Student: The target is N-acetylmuramoyl-L-alanine amidase from Bacteroidales: MTYDNISSQYQNYRRIALIVVHCSATRADRSFPVEALRRCHVQERGFADIGYHFYITRDGITHVCRPIDHIGAHARCFNDHSIGVCYEGGLDEQGQPADTRTMEQKIALIALLRQLRLDYPEARIAGHNELSTNVHKACPCFKASREYKDL

The starting nanobody, numbered sequentially along its chain, is: EVQLVESGGGVVQPGRSLRLSCAASGFSISDDEMHWVRQAPGKGLEWIGNIGSGGSTRYNPSLKSLVTISRDDSTNTLYLQMNSLRAEDTAIYYCARLRLSGEGGGLIRIVSWGKGTLVTVSS

Predicted complex (target, then binder):
Amino acid sequence: MTYDNISSQYQNYRRIALIVVHCSATRADRSFPVEALRRCHVQERGFADIGYHFYITRDGITHVCRPIDHIGAHARCFNDHSIGVCYEGGLDEQGQPADTRTMEQKIALIALLRQLRLDYPEARIAGHNELSTNVHKACPCFKASREYKDL
Amino acid sequence: EVQLVESGGGVVQPGRSLRLSCAASGFSISDDEMHWVRQAPGKGLEWIGNIGSGGSTRYNPSLKSLVTISRDDSTNTLYLQMNSLRAEDTAIYYCARLRLSGEGGGLIRIVSWGKGTLVTVSS
């Protein structure tokens, strides 16, 4: 079972060298479902589609969003060679950056990232806050490269 | 209702072997991708390996020589065999089920997981 099967009707011409982990930067005590994410990215930010390729809601469900063979809109300077994976959350009940991942989200992230590593064995896993552009110190609110080093 | 119940944890001495079980109900483990993960105190969640519906296994490269995942379809039970246990293997061990579903008008992956079983490796 691979995510290539999900996107097999699209030609996979772009090389994937990076898998970037994000959070939605939303409060853990509020819902931010995939429909709200779509409205935010398409209607409010003017993207053609959700900027991430995958979105994992707090219940651990992995939603397939932008097709993998399409360039994402999630990490400036990195979009053309990366896959964007976002989990719902990243802010505590006071609106402060925190690792708000539920156990369901943690398991879903491991399973998804392992499969992406199998499909793209040259792609390294990094958090948004670990990219050289230094765009956000907090997102995804944990050190993804350390946590996923053995996937 | 889907349920996963891990068992077989406990206090063991370094160098020993241990087999953990995950009793599944509400689904057939032969139909879904099944995973073992663990979390050591104060650490992030670490992937151990999985067994696919077709029976093929894959492992965390750093653990590959030390662990074996198997299943018994007749008892609907997933197993994790761990050998040459070390202090760093002290953790809560969880089994998890991944199911691919087309419900809701799109392709999604649904995660179920158990409460875990504690393994303490101590002399």

Tutor: All structures and outcomes here are predictions, untested by experiment.

Student: Is binding better after N50->Y in CDR2 and V111->F in CDR3?

Tutor: No, it's predicted to be far worse. Binder N50 grazes target R114, and binder V111 rests against target I107 and A108. The mutant has no reliable pose. Aromatic bulk may crowd these spots, but neither swap can be blamed alone.

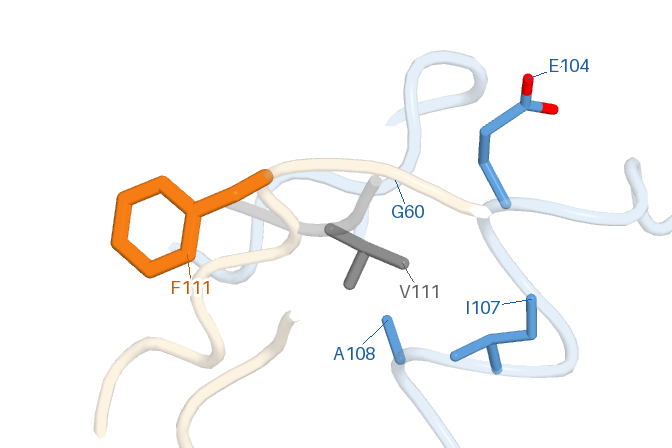
V111->F laid onto the earlier pose near target I107 and A108, with the old side chain gray, the new orange and target residues blue. Dashes in these pictures mark polar contacts in a single prediction; some don't hold up in repeat predictions, and the text doesn't count them.

Student: Does the mutant with L100->S and I110->V, both in CDR3, hold on more tightly?

Tutor: Yes, in the prediction, so it becomes the baseline. Binder position 100 loses contact with target M1, while 110, previously without a steady partner, brushes target I61. These small changes don't explain the gain.

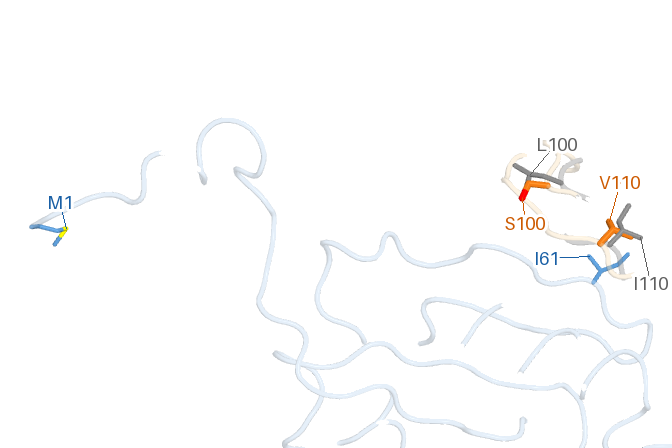
L100->S and I110->V with target M1 and I61.

Student: Would you expect R58->N in CDR2 and R109->Y in CDR3 to help?

Tutor: No, they should hinder engagement. Binder N58 removes a positive charge near target R114 and meets target L118. Binder Y109 keeps arginine's backbone hydrogen bond to target T62 and adds packing against Y3, I6, T62 and V64. That looks favorable, though binder Y94 loses target M103, and the cause remains unclear.

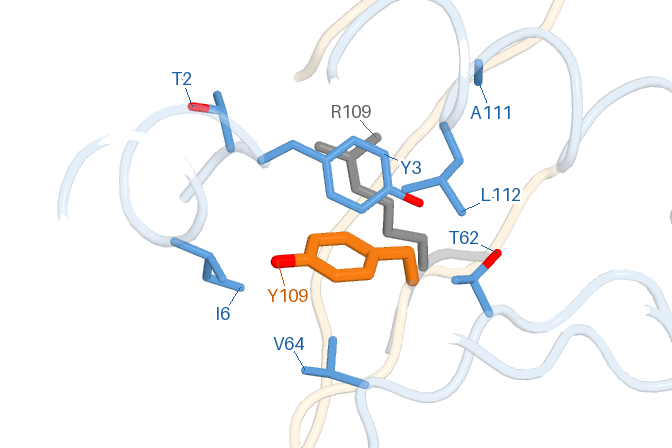
R109->Y among target Y3, I6, T62 and V64.

Student: Is binding better after G104->N and G106->V in CDR3?

Tutor: Better, yes, as modelled, and both carry forward. Neither glycine has a steady target contact, nor does binder N104, while V106 just reaches target V64. Replacing flexible glycines may steady the loop, but the credit can't be divided.

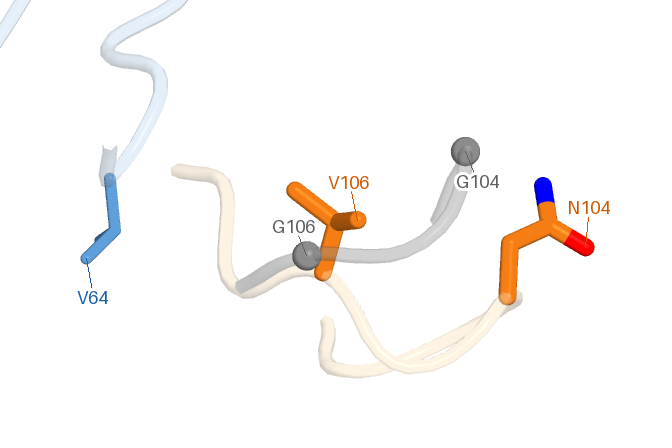
G104->N and G106->V with target V64.

Student: Does the R109->W mutant grip more tightly?

Tutor: Seemingly not; its predicted grip loosens greatly. Tryptophan retains the backbone bond to target T62 and adds packing against target Y3, T62 and L112. Both mutants with an aromatic here add contacts yet fare worse, so a large ring may fit this loop poorly.

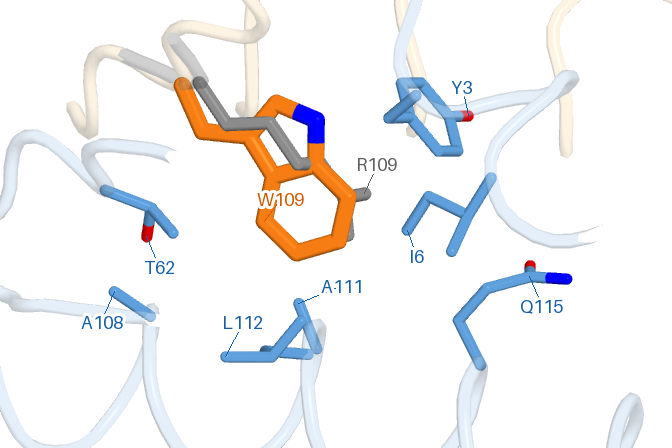
R109->W among target Y3, T62 and L112.

Student: Would you expect V110->I to help engagement?

Tutor: No, predicted engagement is about the same, so valine stays. Either side chain only skims target I61, which suggests the extra carbon has little to do in this arrangement.

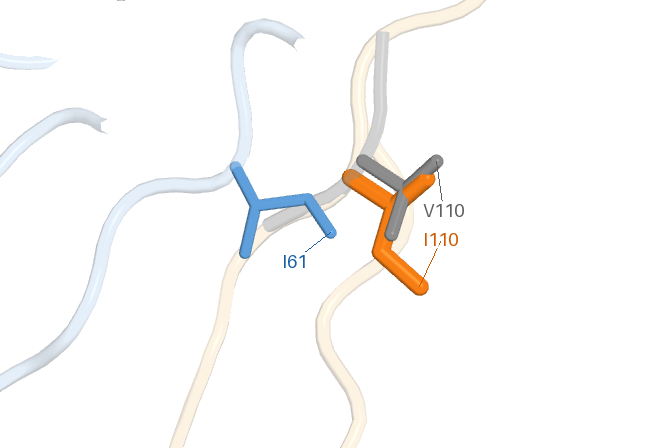
V110->I beside target I61.

Student: Is binding better after S100->L?

Tutor: Yes, it's predicted to improve, making this the baseline. Serine has no steady partner, whereas leucine lies against target Y3, and binder I108 gains target L112. A greasy side chain plausibly suits that aromatic ring. This also hints that the earlier paired gain owes more to I110->V than to serine, though the loop has since changed.

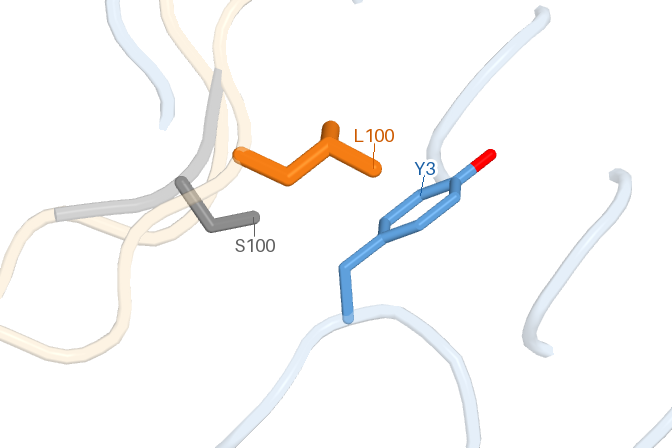
S100->L beside target Y3.

Student: Does pairing L100->S with L107->I in CDR3 tighten the hold?

Tutor: No, the modelled hold loosens. Binder position 100 loses target Y3. In the baseline, binder L107 nestles among target M1, T2, Y3 and F54, with a backbone bond to T62. Isoleucine instead packs against and bonds to target V64, and the pose shifts. Its branch near the backbone may fit poorly, but losing leucine at 100 could also account for the decline.

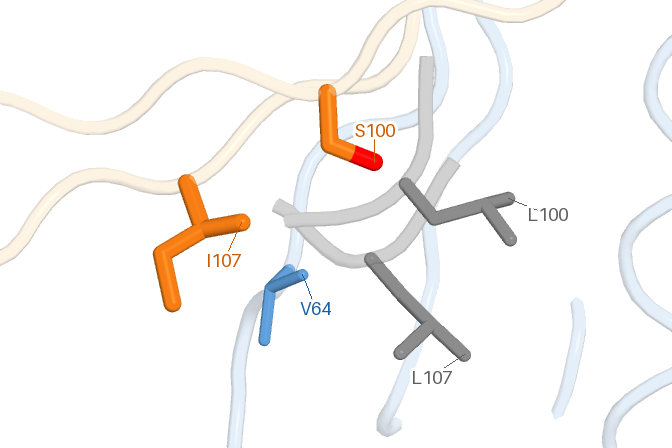
L107->I and L100->S near target V64, with the old binder laid onto the new pose.

Student: Would V110->I help on the present baseline?

Tutor: No, it's expected to hinder engagement severely. Here binder V110 fits against target E104, I107 and A108 and makes a backbone bond to target G60. Isoleucine keeps none of this, and the backbone bond from binder G105 to target V64 goes too. An extra carbon seems tolerable while this position sits loosely, but disruptive once it is tucked in.

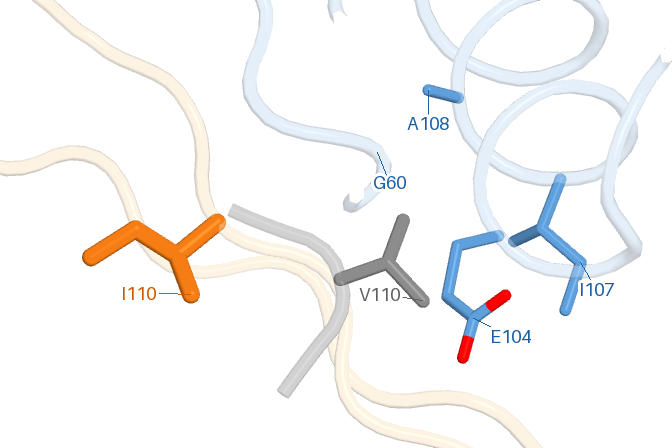
V110->I among target G60, E104, I107 and A108.

Student: Is binding better after L100->F?

Tutor: Not better; it's essentially unchanged in the prediction, and leucine stays. Phenylalanine trades target Y3 for a light touch on target A111, while binder L98 gains target I107. Those changes may offset each other.

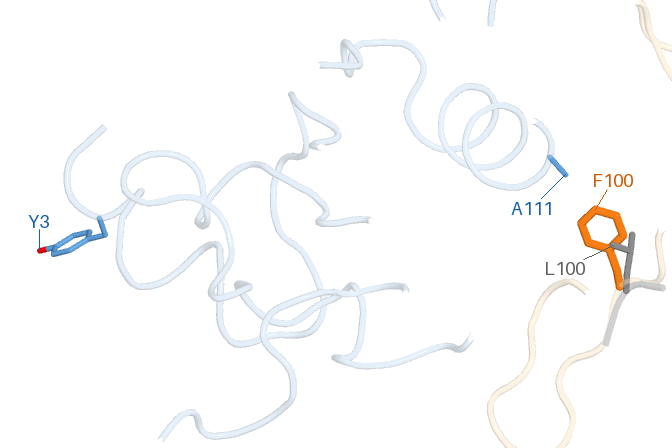
L100->F with target Y3 and A111.

Student: Does the mutant with N50->D and L107->N hold on more tightly?

Tutor: Seemingly not; its computed grip is far weaker. Binder position 50 goes from no steady contact to grazing target R114. Binder N107 gives up leucine's packing around target Y3 and F54, only brushing T62 and V64, and neighboring loop contacts disappear. Losing a hydrophobic anchor is the likelier cause, though this pair doesn't isolate it.

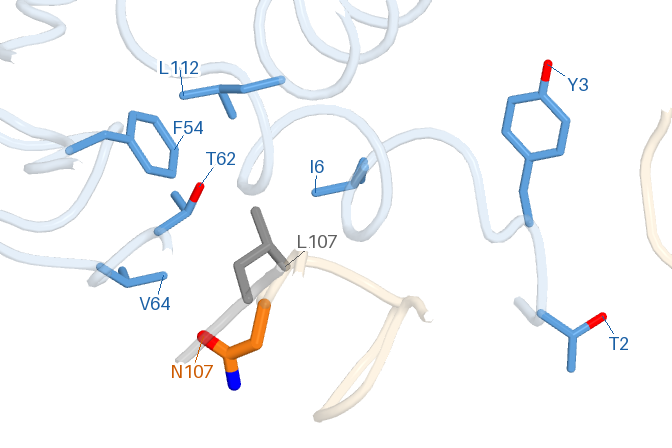
L107->N among target Y3, F54, T62 and V64.

Student: Would you expect V106->T to help?

Tutor: No, it should hinder engagement greatly. Binder V106 leans on target I61, whereas threonine only skims target V64. The pose shifts, and binder L107 loses target F54 and its bond to T62. Threonine has nearly valine's shape, so its hydroxyl is probably unwelcome against that nonpolar isoleucine.

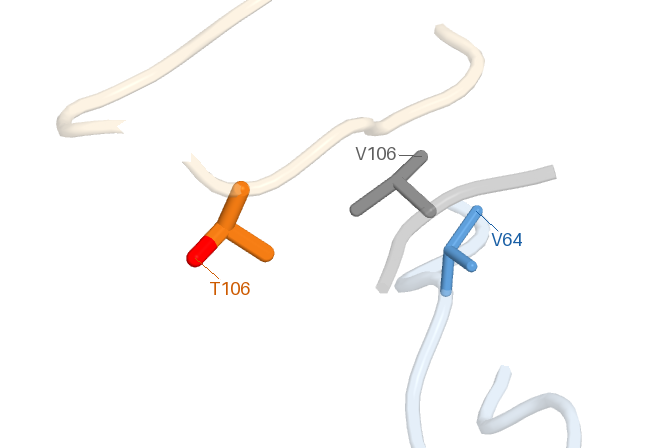
V106->T near target V64, with the old binder laid onto the new pose.

Student: Is binding better after L107->T alone?

Tutor: No, it's predicted to be much worse. Leucine's contacts with the target's N-terminus and F54 give way to glancing ones with T62 and H63. Binder G105 and V110 also lose their backbone bonds. With the isoleucine and asparagine mutants, this suggests that leucine's shape and hydrophobicity both help seat the loop.

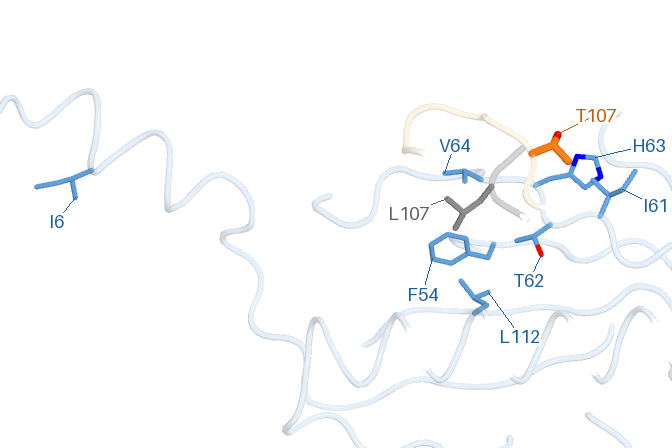
L107->T among target F54, T62 and H63.

Student: Does the N50->L mutant grip more tightly?

Tutor: Its predicted grip stays similar, so the baseline stands. Asparagine has no steady contact and leucine scarcely reaches target R114, while binder R58 loses target L118. There seems to be little here for a hydrophobic side chain to gain.

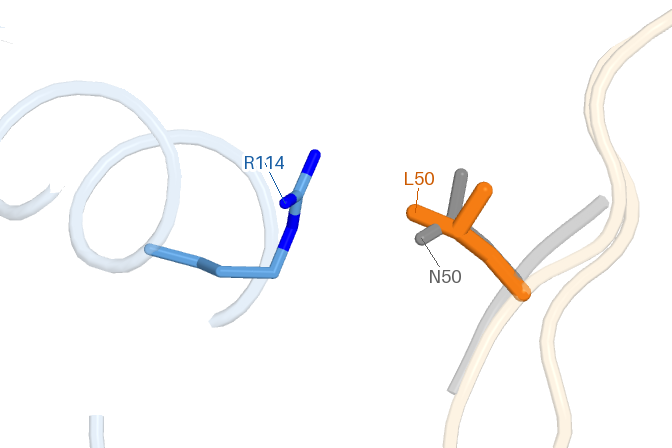
N50->L beside target R114.

Student: Would you expect E33->N in CDR1 and G102->D in CDR3 to help?

Tutor: No, modelled engagement seems unaffected, and neither is kept. Binder position 33 loses a faint touch on target Y3, and 102 has no steady partner either way. Binder S101 gains contacts with target T2 and Y3, without evident benefit.

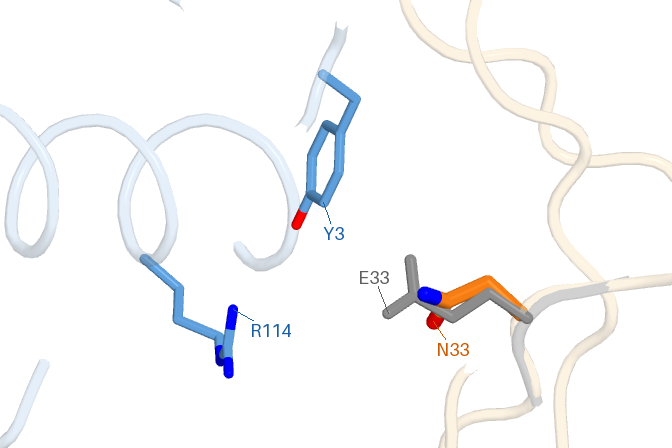
E33->N with target Y3 and R114.

Student: Which design is best overall?

Tutor: The one carrying G104->N, G106->V and I110->V, with L100 as at the start. It is predicted to bind far better than the starting nanobody, through a confidently modelled interface: EVQLVESGGGVVQPGRSLRLSCAASGFSISDDEMHWVRQAPGKGLEWIGNIGSGGSTRYNPSLKSLVTISRDDSTNTLYLQMNSLRAEDTAIYYCARLRLSGENGVLIRVVSWGKGTLVTVSS

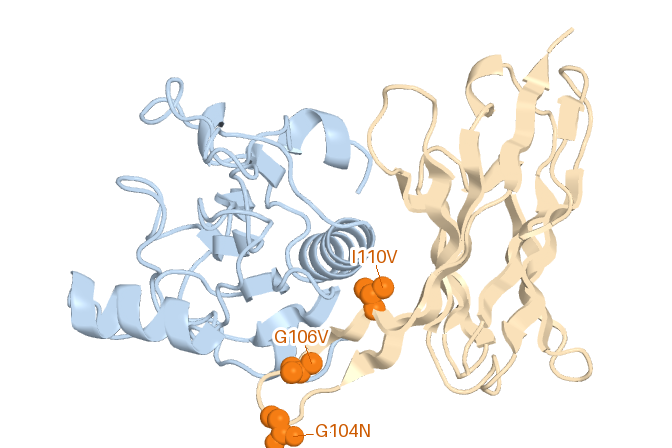
The final complex, with the target pale blue, the binder pale orange and side chains that differ from the start as orange spheres.

Student: What does this target want from a binder?

Tutor: The predictions favor a CDR3 running along the target's strand, with backbone bonds from binder G105 to target V64, binder L107 and I108 to target T62, and binder V110 to target G60. Nonpolar side chains of the proper size support it: valine at 106 against target I61, leucine at 107 by target Y3 and F54, isoleucine at 108 by target A111 and L112, and a compact valine at 110 against the helix. Position 100 takes leucine or phenylalanine.

The framework's hydrophobic L45, W47, Y94 and W113 cover the target helix from M103 to R114, though no swap tests them. The predictions disfavor polar residues at binder 106 or 107, extra bulk at a tucked-in 110, and tryptophan at 109. Aromatics at 50 and 111 are suspect too, on the evidence of one paired mutant.